Side-chain swaps in an antibody Fv against a DUF4160 protein

The target was a bacterial DUF4160 domain-containing protein.

Target sequence: MPTLFRAGPYRFFCYAGDRDEPPHVHVERDDNEIKFWLKPIRLQKNKGFNTIEINRIQKLVEENQRQLLEAWNDFFDIGDT

Starting Fv, numbered sequentially along each chain: VH: EVQLVQSGPELKKPGASVKVSCKASGYNARIRLLNWVRQAPGQGLEWMGWIYSKDGEITYADDFKGRFVFSLDTSVSTAYLQISSLKAEDTAVYYCERLTRDINWGQGTLVTVSS VL: DIQVTQSPSSLSASVGDRVTITCITSTDRFGNFNWYQQKPGKVPKLLISGASKLKPGVPSRFSGSGSGTDFTLTISSLQPEDVATYYCLQPLEKVFTFGQGTKVEIK

Every complex described here was modelled, and every binding outcome was a prediction rather than a measurement.

Trial 1 swapped VL Pro91 to Leu, and the predicted interaction with the target benefited. In CDR-L3, proline had only grazed target Tyr15, Ala16 and Gly17, whereas leucine lay against target Met1, probably giving that nonpolar side chain better cover. This variant became the reference, the design on which further swaps were made and judged.

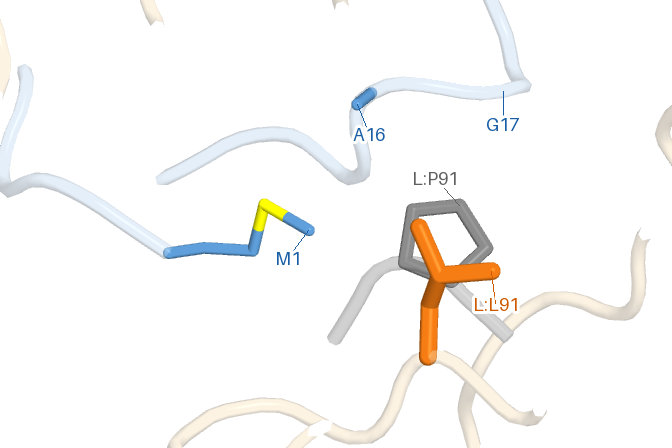
VL Pro91 (gray) to Leu (orange), with target Met1, Ala16 and Gly17 in blue. In every panel, a dashed line is a polar contact in that particular model; only those that persist from model to model count as bonds in the text.

In trial 2, VL Phe30 to Leu, the binder's predicted hold was far weaker. The CDR-L1 ring had rested among target Tyr15, His26, Glu33, Lys35, Lys45 and Lys47. Leucine made a backbone hydrogen bond to Tyr15 but packed against only Glu33 and Lys45, apparently too small for this broad patch.

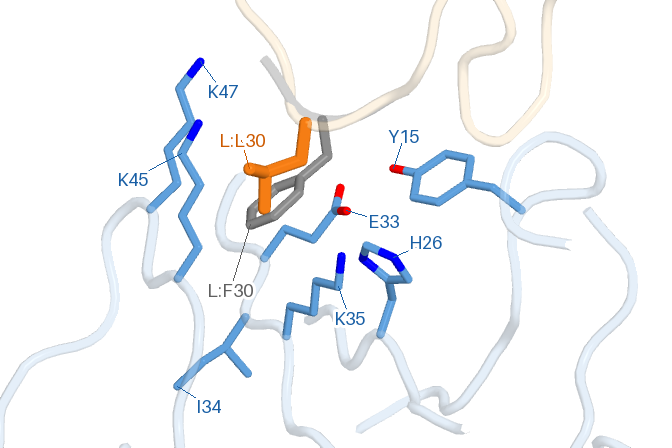
VL Phe30 to Leu, with target Tyr15, His26, Glu33, Lys35, Lys45 and Lys47.

Trial 3, in summary: VL Leu92 to Gly, with about no change in predicted binding. Both residues merely brushed target Met1 and Tyr15, so this CDR-L3 side chain seemed dispensable. The reference kept leucine.

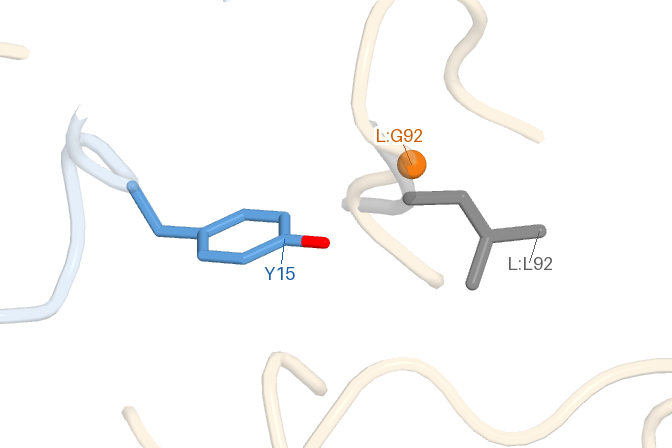
VL Leu92 to Gly, with target Tyr15.

For trial 4, VH Arg30 to Ala, the model gave impaired binding. The CDR-H1 arginine had formed a salt bridge with target Asp80, while alanine found no lasting partner. Positive charge appeared useful beside the target's acidic tail.

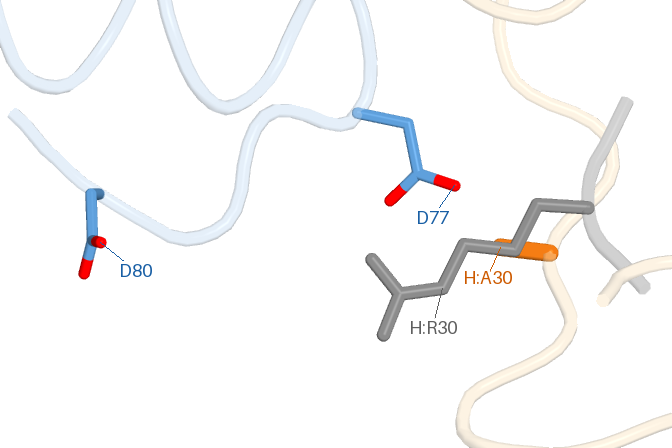
VH Arg30 to Ala, with target Asp77 and Asp80.

When trial 5 introduced VH Leu33 to Asp, we saw far looser predicted binding. Leucine, in CDR-H1, had touched target Pro2 and Phe75; aspartate kept only Phe75. A carboxylate is costly to pull out of water, and these nonpolar neighbours probably offered little in return.

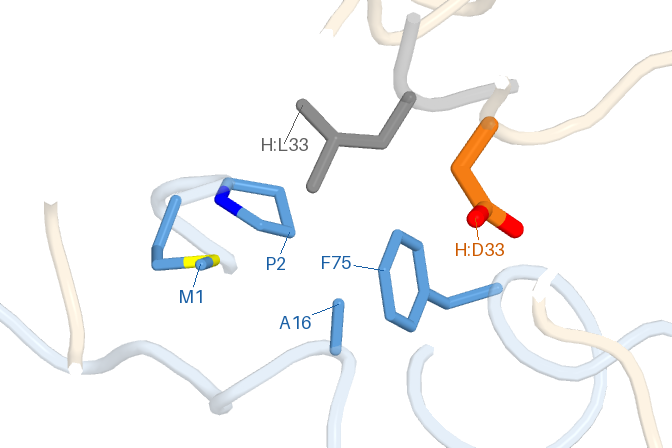
VH Leu33 to Asp, with target Met1, Pro2, Ala16 and Phe75.

Trial 6 swapped VL Phe30 to Met, and the modelled interaction suffered. Methionine retained target Tyr15, Glu33 and Lys45 but gave up His26, Lys35 and Lys47. It cost less than leucine had, yet neither replaced the ring, suggesting that a broad, flat shape mattered beyond hydrophobicity.

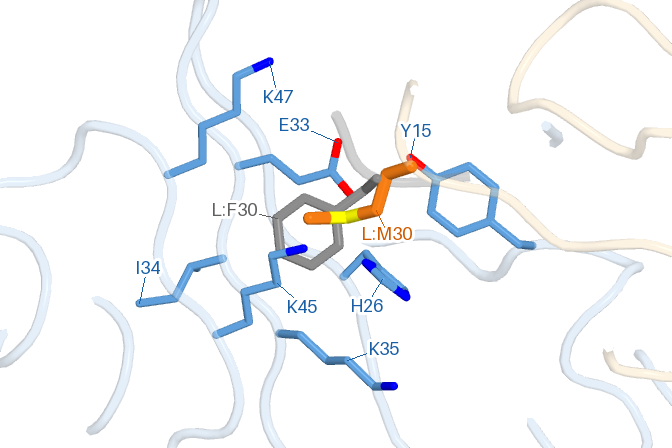
VL Phe30 to Met, with target Tyr15, His26, Glu33, Lys35, Lys45 and Lys47.

In trial 7, VH Thr100 to Arg, the computed hold was far weaker. This CDR-H3 threonine had nestled against target Phe75 and Phe76 and hydrogen-bonded to the Phe75 backbone. The variant could not be placed reliably, so its contacts were unknown; arginine may simply have been too long for the space.

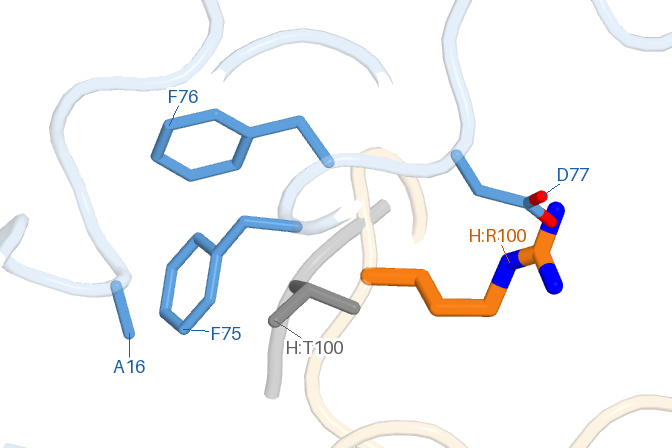
VH Thr100 to Arg, overlaid on the reference pose, with target Ala16, Phe75, Phe76 and Asp77.

Trial 8, in brief: VH Leu99 to Phe, and predicted binding went down. The ring turned a glancing CDR-H3 contact with target Ala16 into a close one, but VH Glu57 left target Pro2 and VH Thr100 lost its hydrogen bond to target Phe75. The added bulk may have disturbed the surrounding fit.

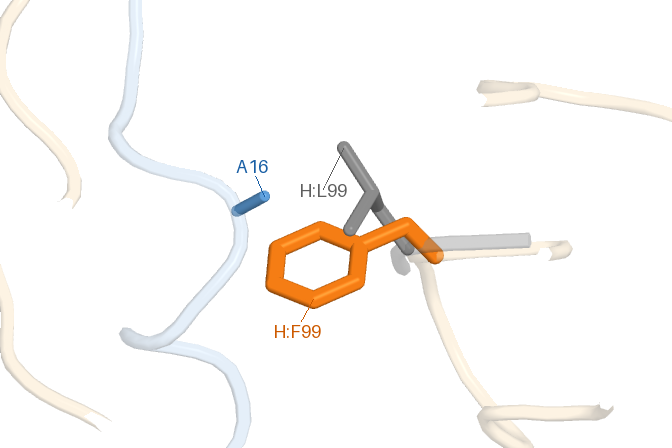
VH Leu99 to Phe, with target Ala16.

For trial 9, VH Arg98 to Ala, the model returned essentially unaltered binding. In the reference, this CDR-H3 arginine hardly reached target Asp77, and alanine made no stable contact. Unlike VH Arg30, it had no salt bridge to lose, which may explain the tolerance. The swap was not kept.

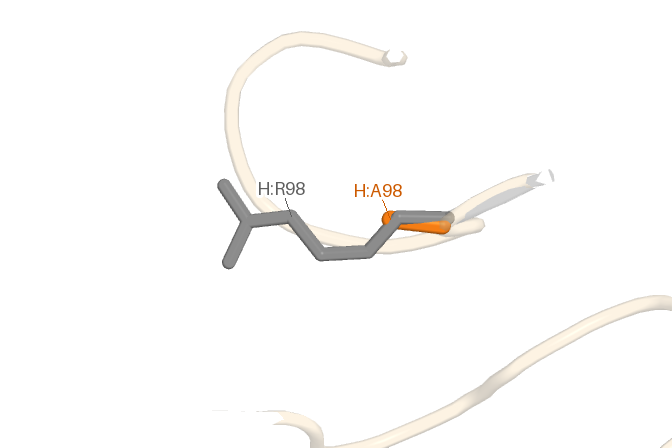
VH Arg98 to Ala, with the earlier binder overlaid on the new pose and no target residue near enough to draw.

When trial 10 introduced VL Phe96 to Lys, we saw much looser computed binding. The CDR-L3 ring had leaned on target Met1, and the variant yielded no trustworthy arrangement of the complex. A charged amine was plausibly a poor neighbour for methionine.

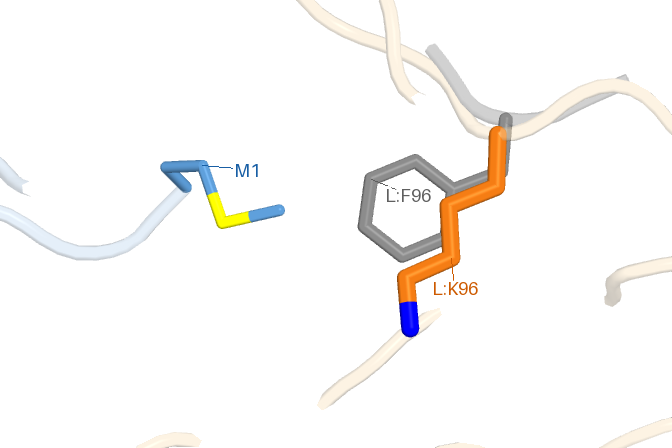
VL Phe96 to Lys, overlaid on the reference pose, with target Met1.

Trial 11 swapped VH Tyr52 to Lys, and the predicted interaction suffered badly. Tyrosine, in CDR-H2, had spanned target Pro2 and Phe75, both natural partners for an aromatic ring. Losing that face was a likely cause, although the variant's placement was too uncertain to show new contacts.

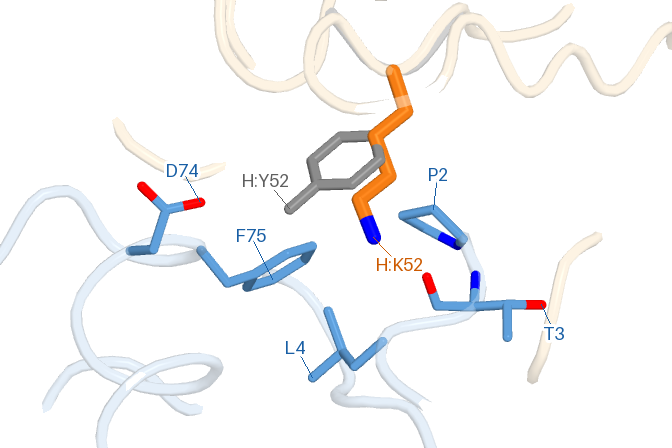
VH Tyr52 to Lys, overlaid on the reference pose, with target Pro2, Asp74 and Phe75.

In trial 12, VH Tyr52 to Asp, the modelled hold was weaker. Aspartate stayed against target Pro2 but lost Phe75, while VH Trp50 and VH Glu57 slipped off Pro2. Since either charge hurt here, the missing ring was the simplest shared explanation.

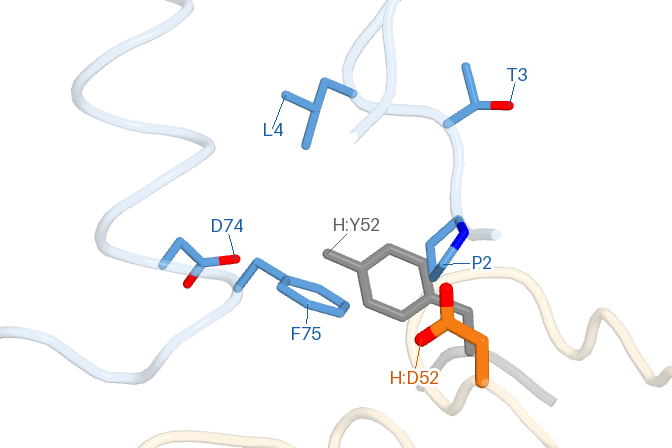
VH Tyr52 to Asp, with target Pro2, Asp74 and Phe75.

Trial 13, in summary: VH Leu33 to Ile, and predicted binding fell steeply. Isoleucine kept target Phe75 but traded Pro2 for Ala16, and VH Glu57 lost its contacts with target Pro2 and Thr3. Aspartate had caused those same losses, suggesting that this position needed leucine's particular shape as well as a nonpolar surface.

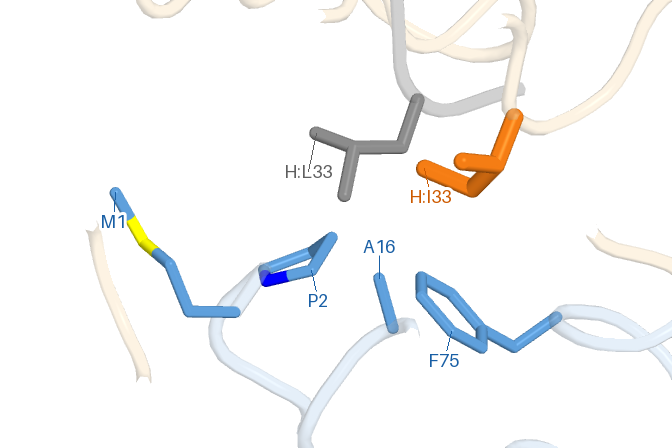
VH Leu33 to Ile, with target Met1, Pro2, Ala16 and Phe75.

For trial 14, VL Asn32 to Arg, the model gave improved binding. The CDR-L1 asparagine had touched target Gly17 and hydrogen-bonded to Asp18. Arginine lay along target Tyr15 and formed a salt bridge with Asp18. Those gains apparently outweighed the nearby positive charge of target Lys35 and some lost VH contacts with target Phe75 and Phe76. This variant, also carrying VL Leu91, became the reference.

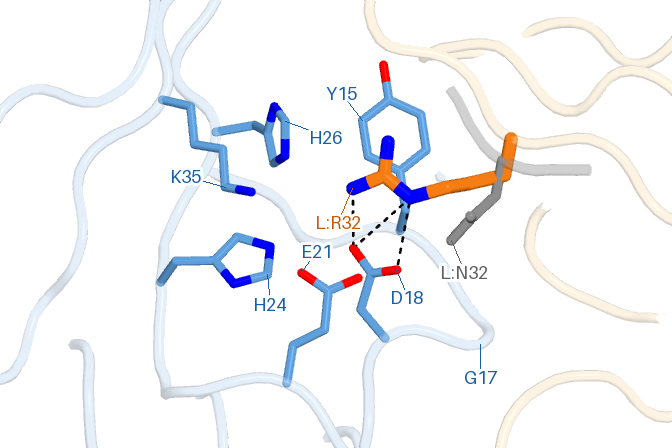
VL Asn32 to Arg, with target Tyr15, Gly17, Asp18 and Lys35.

When trial 15 introduced VL Leu91 to Phe, we saw looser predicted binding. The ring kept target Met1 and added Tyr15, while the backbone of VL Glu93 exchanged its hydrogen bond with target Arg11 for one with Tyr15. Phenylalanine may have nudged the loop out of a position that leucine allowed.

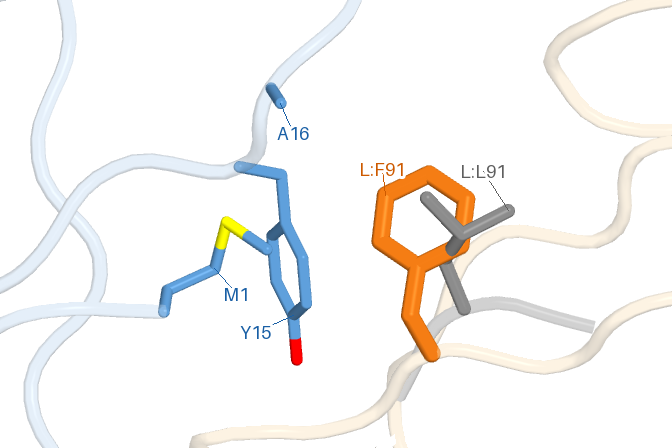
VL Leu91 to Phe, with target Met1, Tyr15 and Ala16.

Trial 16 swapped VL Glu93 to Ala, and the computed interaction benefited. The CDR-L3 glutamate had sat near target Glu28 and Glu33, which share its negative charge. Alanine preserved the backbone hydrogen bonds to target Met1 and Arg11 and the contact with Phe13, so relief of repulsion was the likely gain. The swap joined the reference.

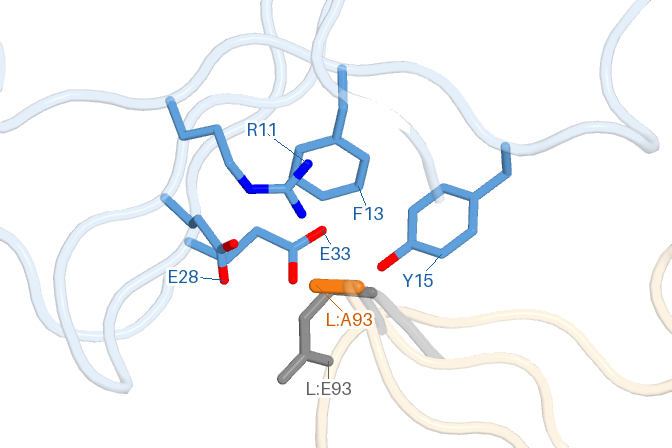
VL Glu93 to Ala, with target Arg11, Phe13, Glu28 and Glu33.

In trial 17, VL Lys94 to Ser, the predicted hold was weaker. This CDR-L3 lysine had been near the like charges of target Arg6 and Arg11, but it had also lain against Arg11. Serine only skimmed target Met1, Arg11 and Glu28. Here the lost packing seemed to matter more than any repulsion removed.

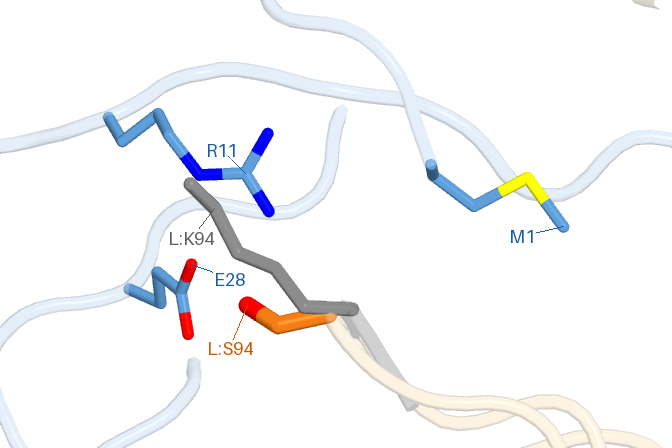
VL Lys94 to Ser, with target Met1, Arg11 and Glu28.

For trial 18, VL Phe96 to Tyr, the model reported impaired binding. Both rings met target Met1, so the contacts did not explain the drop. Together with the lysine result, it hinted that polar groups were unwelcome here.

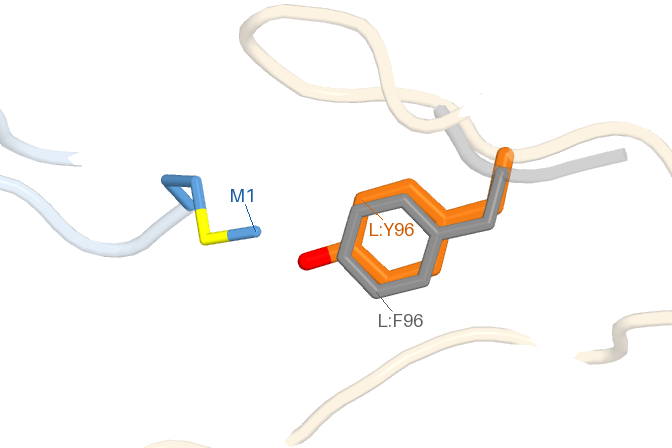
VL Phe96 to Tyr, with target Met1.

The best design was the reference from trial 16, combining VL Pro91 to Leu, VL Asn32 to Arg and VL Glu93 to Ala. Its predicted binding was far better than that of the starting Fv, and its interface was modelled with confidence.

Final sequence: VH: EVQLVQSGPELKKPGASVKVSCKASGYNARIRLLNWVRQAPGQGLEWMGWIYSKDGEITYADDFKGRFVFSLDTSVSTAYLQISSLKAEDTAVYYCERLTRDINWGQGTLVTVSS VL: DIQVTQSPSSLSASVGDRVTITCITSTDRFGRFNWYQQKPGKVPKLLISGASKLKPGVPSRFSGSGSGTDFTLTISSLQPEDVATYYCLQLLAKVFTFGQGTKVEIK

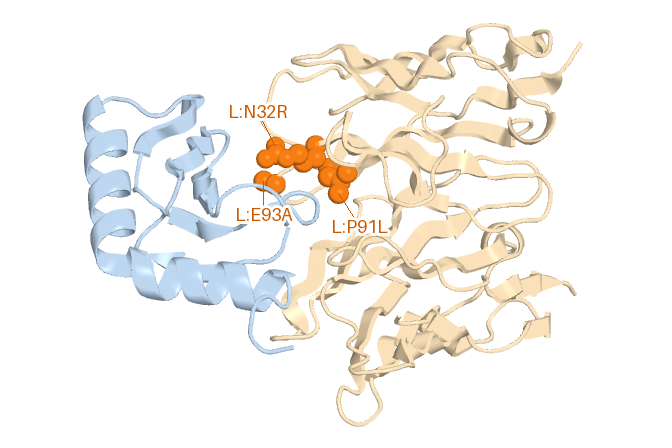
The whole final complex, with the target pale blue, the binder pale orange and the side chains changed from the start as orange spheres.

The predictions favored a closely fitted nonpolar surface around target Met1, Pro2 and Phe75: leucine at VL 91 and VH 33, phenylalanine at VL 96 and tyrosine at VH 52. VH Trp50 also lay there but was never varied. They favored an aromatic ring at VL 30, across the patch around target His26 and Lys35, and compact threonine over arginine at VH 100.

Among charged sites, the predictions favored arginine at VL 32 facing target Asp18 and at VH 30 facing the acidic tail, a small neutral residue at VL 93 near target Glu28 and Glu33, and lysine's long chain at VL 94 against target Arg11. The side chains at VL 92 and VH 98 appeared to contribute little. The changes to avoid, by these predictions, were adding polar or charged groups to the nonpolar patch, replacing its rings or that of VL Phe30, altering the branching at VH 33, and going bulkier than leucine at VL 91 or VH 99.